Student: How does a small protein get a grip on a surface made largely of beta strands, where aromatic and aliphatic side chains lie among acidic and polar ones? The target is a VOC family protein from an Acidimicrobiia bacterium.

Target sequence: MFEGNVLVPMLPASDIDRAKSFYADKLGMKPIAERDGDLRYEAGGGWFIVYPSGSAGTNQATAATWEIEDIDAAVTEMKSRGVEFQDFEIEGMEMENSILTSPTGARAAWFFDSERNILGLMQQPV

Starting minibinder: MKIRIKLTSKGLTAENLADILYEFMYFIAEGYERNGKRLSEEDEELYRQARDFQQEVRSEVSQ

The predicted pose of the binder on its target:
Amino acid sequence: MFEGNVLVPMLPASDIDRAKSFYADKLGMKPIAERDGDLRYEAGGGWFIVYPSGSAGTNQATAATWEIEDIDAAVTEMKSRGVEFQDFEIEGMEMENSILTSPTGARAAWFFDSERNILGLMQQPV
Amino acid sequence: MKIRIKLTSKGLTAENLADILYEFMYFIAEGYERNGKRLSEEDEELYRQARDFQQEVRSEVSQ
């Protein structure tokens, strides 16, 4: 039933202007539409929405993850723009340049947007 | 699995980290499935450890 329908992710923001600046300045993203304070962004053949909410900053789980082709380039560029990635140590996995690498070569990195949404980047082994 | 957190300025909680590790292991497993393959023994062990850690963290919060 739902598999033929578009799922639209919704990300809350306590300060929508701050969020718009974050996605533009730090991630290089412009909205493809703006309606009633909501910001719509393109996402791999679909879209997601950042919207005003008093509940922003309360989600303890990852809100969304991009699967990308070149995580090294992405992380390096995002750091140059001032994004702070989350560093941690896990026995059995290496972390370098804020990128966690599995034993078989899959790679991931995590950061907060300006509204405290936890966002991820992931790349399958080449 | 031993988790040691070194946070820069906006720290992950143990609950955040548990979810993140499980999500990453799921992503790894999904990649194997796309290619008609099974997880390596190393990745299966890490997957199981990530799930066990997540359950332990959730059990402590529930108490």

Tutor: It has to cover the greasy groups without leaving polar ones buried and unpaired. All the structures here, and all verdicts on whether binding rises, falls or holds, are computed rather than measured. The starting design, our first parent, has no reliable pose on the target.

Student: Tell me if E23A with F24V compromises predicted binding.

Tutor: Yes, it does. Both changes shorten side chains on the binder's first helix, but neither parent nor mutant docks convincingly, so contacts can't say why.

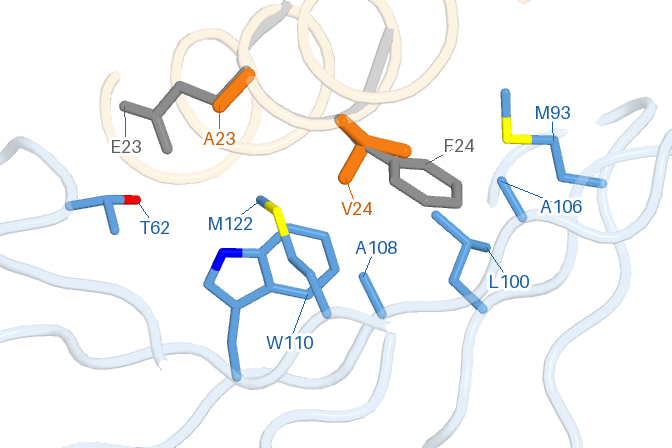
E23A and F24V near the target's Thr62, Leu100 and Trp110, with old side chains gray, new ones orange and target residues blue. Only one of the repeated predictions is pictured each time, with dashes for its possible hydrogen bonds; the text follows the consensus of the predictions, so the two can differ.

Student: Is binding preserved, improved or reduced following K10E and G11S?

Tutor: Preserved, in the prediction. In this binder loop, Ser11 rests against the target's Phe112, while Glu10 finds no lasting partner. The parent stays.

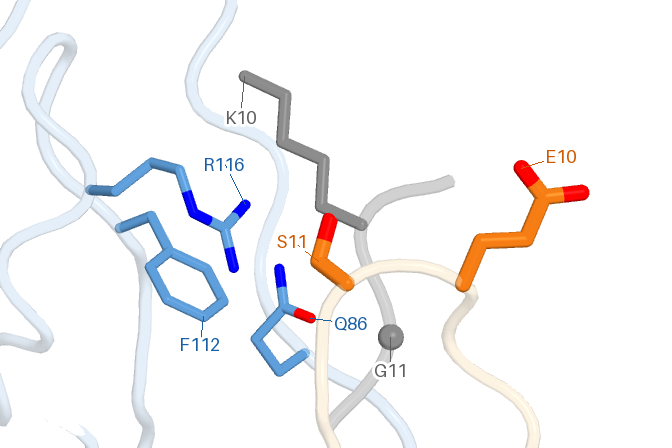
K10E and G11S beside the target's Gln86, Phe112 and Arg116.

Student: I'm curious whether K6Y with F24Y holds the target more firmly than the parent does.

Tutor: No, less firmly, by prediction. The tyrosines go into the binder's strand and first helix, and without a trustworthy pose I can't blame either.

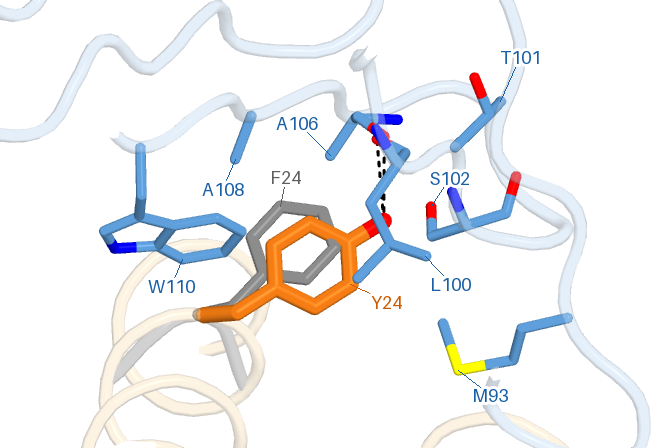
F24Y near the target's Leu100, Ala106 and Trp110.

Student: Does D19E compromise binding?

Tutor: It doesn't; it is predicted to strengthen it. The binder now settles into a pose, with Glu19 of the first helix against the target's Gln60 and Ala61. The charge is the same, so the extra methylene may supply useful reach. This mutant becomes the parent.

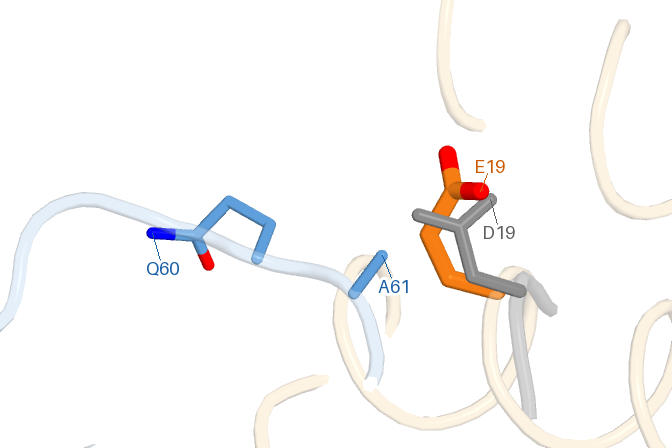
D19E beside the target's Gln60 and Ala61.

Student: Is binding preserved, improved or reduced by K10G and D43E?

Tutor: Predicted binding is preserved. The binder's Lys10 has no steady partner, whereas the Gly10 backbone hydrogen-bonds to the target's Arg116. On the second helix, Asp43 only grazes the target's Pro103 and Thr104, while Glu43 hydrogen-bonds to Thr104. The new bonds bring no clear gain, and neither change is kept.

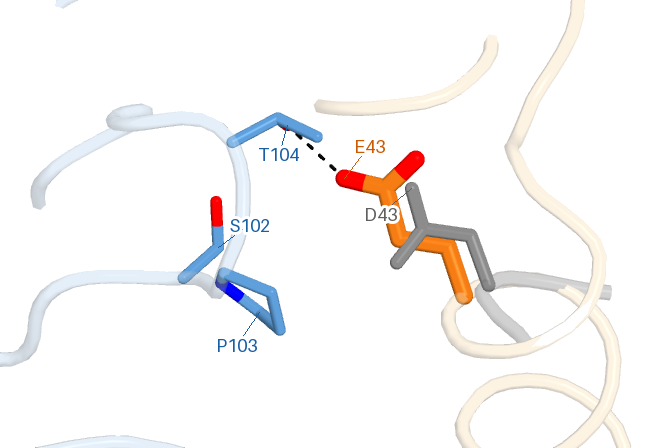
D43E beside the target's Ser102, Pro103 and Thr104.

Student: Would T8L with L46M give a firmer hold?

Tutor: No, the modelled hold is about as firm. In the binder's strand, Thr8 hydrogen-bonds to the backbone of the target's Asp87. Leu8 pairs with it backbone to backbone and lies along Asp87, Phe88 and Glu89. On the second helix, Met46 keeps leucine's contact with the target's Pro103 and adds Met93. The parent stands.

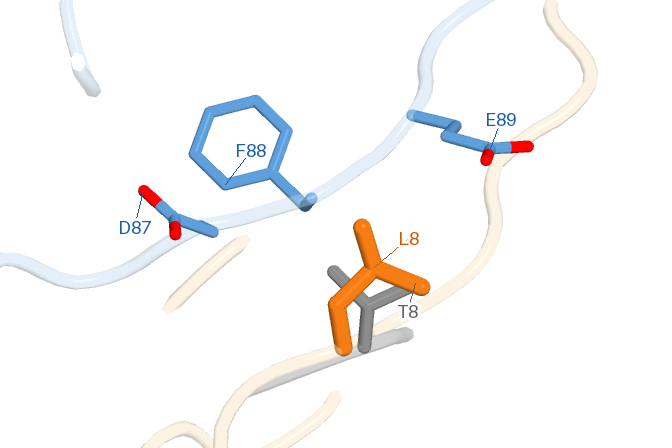
T8L against the target's Asp87, Phe88 and Glu89.

Student: Tell me if R4K with R34D compromises binding.

Tutor: Yes, predicted binding suffers, and the pose becomes unreliable. In the parent, the binder's Arg4 forms a salt bridge with the target's Glu91, and its Arg34 another with Glu67. Lysine keeps the charge, but Asp34 would bring acid toward acid. That is the likelier culprit, though the changes aren't separated.

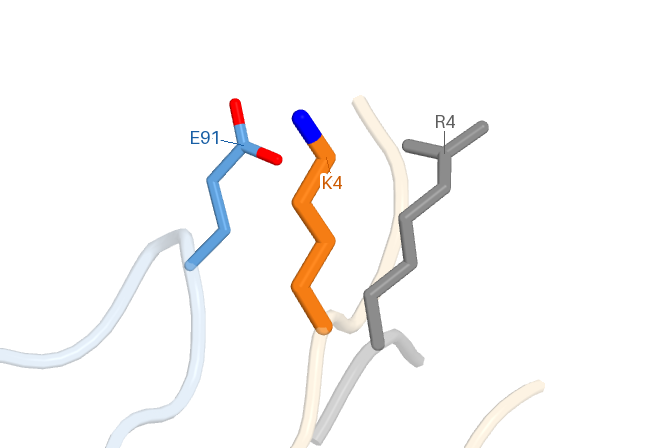
R4K beside the target's Glu91.

Student: Is binding preserved, improved or reduced with I20A and F27W?

Tutor: Reduced, by prediction, again without a dependable pose. On the parent's first helix, Ile20 touches the target's Phe88 and Trp110, and Phe27 lies against its Glu67, Met122, Gln123 and Gln124. Alanine removes bulk and tryptophan adds it; this pair alone can't show which matters.

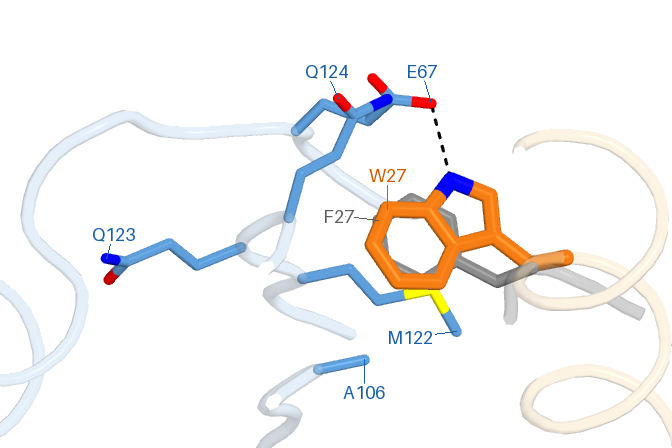
F27W near the target's Glu67, Met122 and Gln124.

Student: I'd appreciate your view on whether K10G, I28V and Y47L together bind more firmly.

Tutor: Yes, more firmly in the model, and all three are carried forward. The contacts don't explain it. Gly10 merely brushes the target's Gln86 and Phe112, Val28 has a lighter touch than isoleucine on the target's Ser102 and Ala106, and binder position 47 makes no steady contact either way.

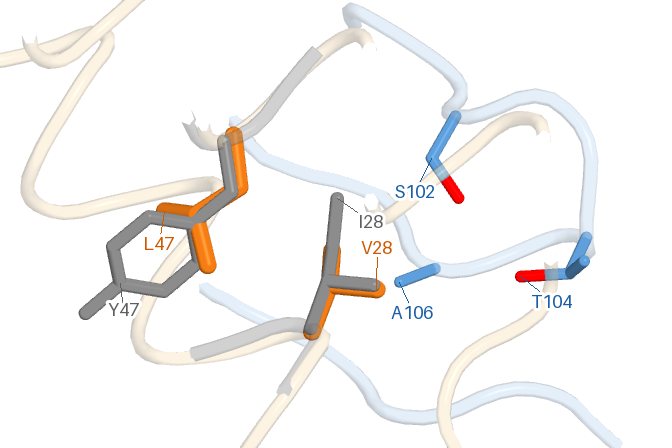
I28V and Y47L with the target's Ser102, Thr104 and Ala106.

Student: Do L12F and N35R compromise binding?

Tutor: They don't; predicted binding strengthens, and both stay. In the binder's loop, Leu12 touches the target's Gln86, Phe88 and Phe112. Phe12 gives up Phe88 but reaches Trp110 and Ile118, and its backbone hydrogen-bonds to Gln86. A broad ring plausibly suits this hydrophobic patch. Arg35, replacing an asparagine with no steady partner, only skims the target's Gln124 and Pro125, but may contribute.

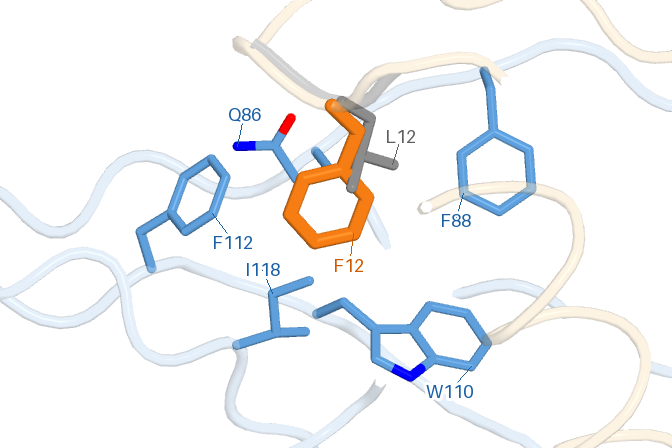
L12F among the target's Gln86, Trp110, Phe112 and Ile118.

Student: Is binding preserved, improved or reduced following T8L and I20A?

Tutor: Improved, the prediction says, so this is the new parent. Leu8 loses threonine's side-chain hydrogen bond but keeps the backbone pairing with the target's Asp87, and adds packing on Asp87 and Phe88. Ala20 lets go of Phe88 while still touching the target's Trp110. Perhaps leucine takes over where isoleucine withdraws. Alanine is tolerated here, which casts suspicion on the earlier Trp27, although that parent differed.

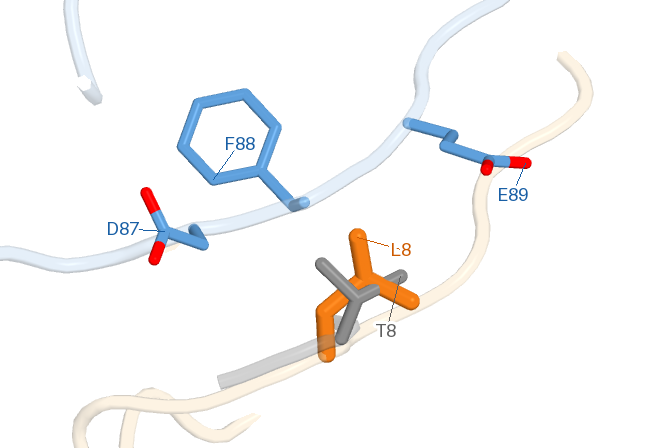
T8L alongside the target's Asp87, Phe88 and Glu89.

Student: Is the target bound more firmly with S40P and L46M?

Tutor: Yes, more firmly as computed, and both are kept. The binder's Ser40 has no steady contact, but Pro40 sits on the target's Thr104 and may stiffen the loop before the second helix. Position 46 shifts from the target's Pro103 to its Gly92 and Met93. The binder's Tyr32, Glu42 and Asp43 also make new contacts with Thr104. L46M gave no clear gain in its earlier pairing, so proline or the context may matter.

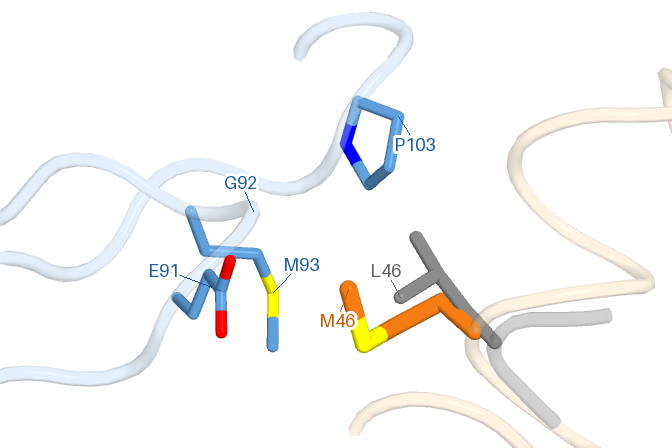
L46M near the target's Gly92, Met93 and Pro103.

Student: Tell me if N16Q with D43E compromises binding.

Tutor: Yes, modelled binding is weaker. The binder's Asn16 hydrogen-bonds to both side chain and backbone of the target's Gln60, and the longer Gln16 loses the backbone bond. Glu43 adds bonds to the target's Ser102 and the Thr104 backbone, but the binder's Pro40 and Glu42 come off Thr104. Either lengthening could disturb a close fit.

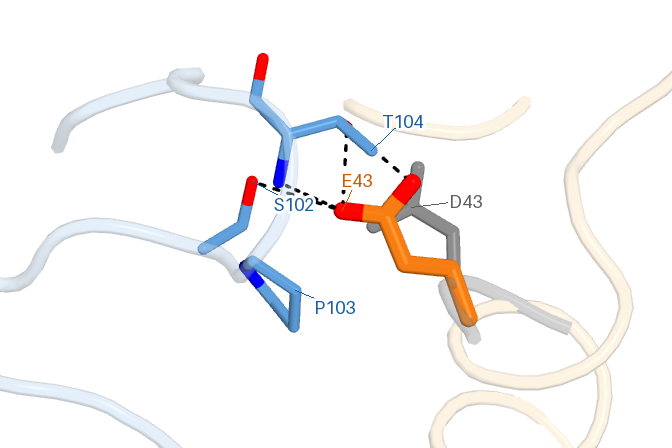
D43E next to the target's Ser102, Pro103 and Thr104.

Student: Is binding preserved, improved or reduced by E23P and F24Y?

Tutor: Greatly reduced, in the prediction. The binder's Glu23 hydrogen-bonds to the target's Thr62, Thr65 and Trp110. Proline loses all of that and is liable to distort the helix. Phe24 nestles among the target's Leu100, Ala106, Ala108, Trp110 and Met122. Tyr24 stays there and bonds to the Ser102 and Ala106 backbones, so I suspect proline more, without being able to clear tyrosine.

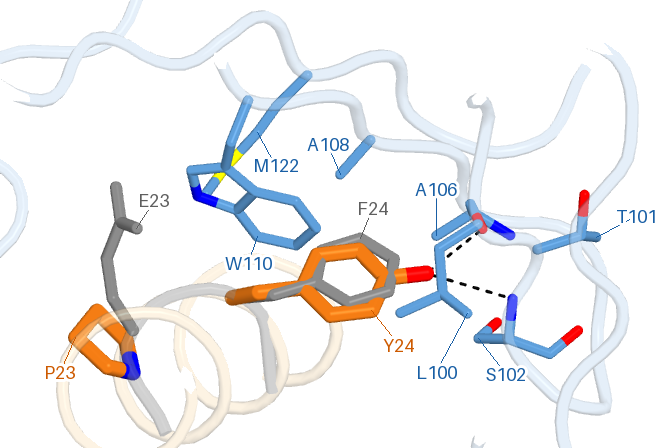
E23P and F24Y with the target's Leu100, Ala106, Trp110 and Met122.

Student: I'm curious whether K6A, F12Q and D43N give a firmer hold.

Tutor: No, the predicted hold is far weaker. Gln12 bonds to the backbone of the target's Asp87 but abandons Trp110, Phe112 and Ile118, consistent with that patch favoring a hydrophobic partner. Ala6 loses lysine's backbone pairing with the target's Glu89, and Asn43 loses aspartate's hydrogen bond to the target's Thr104. All three could share the cost.

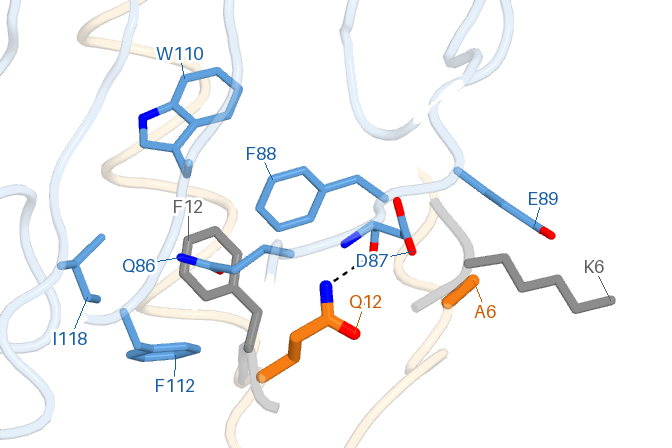
K6A and F12Q near the target's Glu89, Trp110, Phe112 and Ile118.

Student: Do L8M and F27Y compromise binding?

Tutor: No, predicted binding is intact. Met8 makes the same contacts as leucine. Tyr27 keeps phenylalanine's packing and adds hydrogen bonds to the target's Glu67 and the backbones of Gln123 and Gln124. Such bonds may only repay the cost of shedding water. The parent stays.

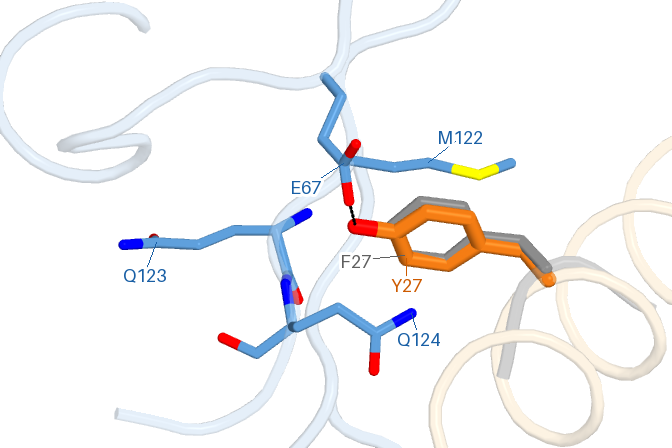
F27Y among the target's Glu67, Met122, Gln123 and Gln124.

Student: Is binding preserved, improved or reduced following L8Y and E42A?

Tutor: Reduced, as modelled. Tyr8 keeps leucine's contacts and gains a hydrogen bond to the target's Glu89, while Ala42 loses glutamate's contact with the target's Thr104. Elsewhere, the binder's Lys6 stops packing against Glu89, and its Glu23 lets go of the target's Thr65 and Met122. The bulkier ring may shift the binder, or the shortened side chain may be responsible.

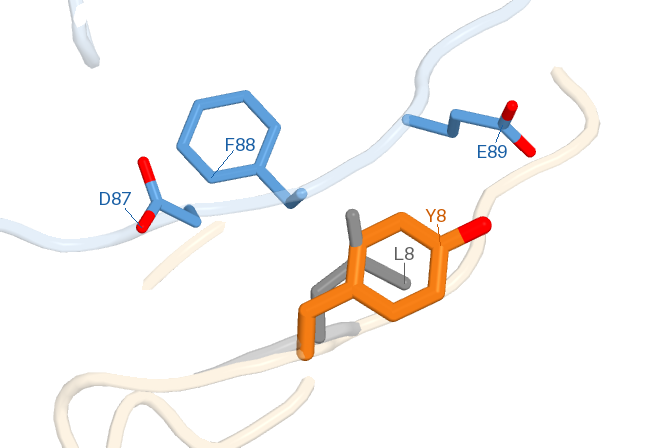
L8Y against the target's Asp87, Phe88 and Glu89.

Student: Would E19R with F24L bind more firmly than the parent?

Tutor: No, far less firmly, by prediction. Arg19 reverses the charge, though it still touches the target's Ala61 and adds Gln60. Leu24 keeps the target's Leu100, Ala108 and Trp110 but loses Ser102, Ala106, Arg107 and Met122. An underfilled pocket seems likely, although arginine may also play a part.

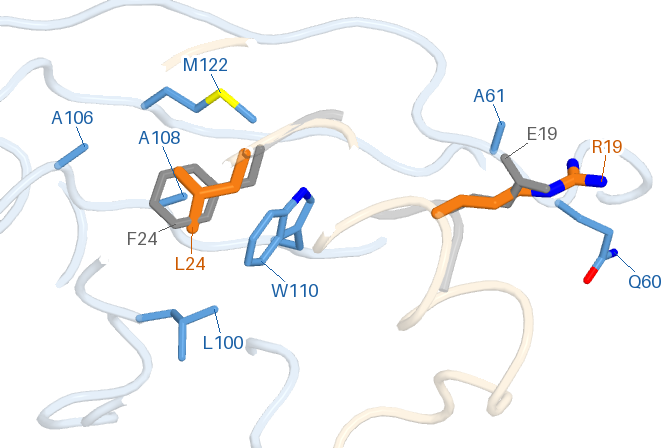
E19R and F24L with the target's Gln60, Ala61, Leu100 and Trp110.

Student: Which design comes out best overall?

Tutor: The parent that carries T8L, K10G, L12F, D19E, I20A, I28V, N35R, S40P, L46M and Y47L. It has a confident modelled interface and is predicted to bind far better than the start.

Its sequence: MKIRIKLLSGGFTAENLAEALYEFMYFVAEGYERRGKRLPEEDEEMLRQARDFQQEVRSEVSQ

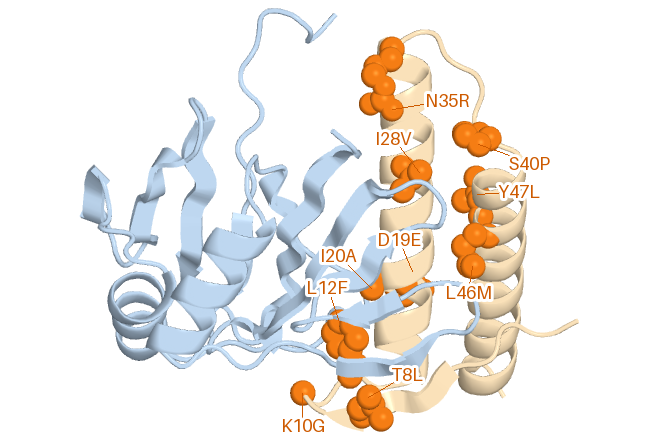
The final complex, with the target pale blue, the binder pale orange and side chains that differ from the start as orange spheres.

Student: So what does this target want from a binder?

Tutor: The predictions favor a binder strand whose backbone, from Arg4 to Ser9, pairs with the target's Asp87, Glu89 and Glu91, with leucine or methionine at position 8. They favor phenylalanine at 12, over the target's Trp110, Phe112 and Ile118, and at 24, in the pocket around its Leu100 and Ala108. Binder position 27 takes phenylalanine or tyrosine, and 20 can be small.

Around that core, they favor polar groups of the right length and charge on the binder: Asn16 and Glu19 at the target's Gln60 and Ala61, Glu23 at its Thr62, Thr65 and Trp110, and Arg4 and Arg34 facing its Glu91 and Glu67. The binder's Pro40, Glu42 and Asp43 gather around the target's Thr104, with Met46 against the target's Met93.

Since most changes come in groups, the warnings are inferences. The predictions argue against a smaller side chain at binder position 24, a polar one at 12, proline at 23, tryptophan at 27 and an acid at 34, and against assuming that an added hydrogen bond means a better design.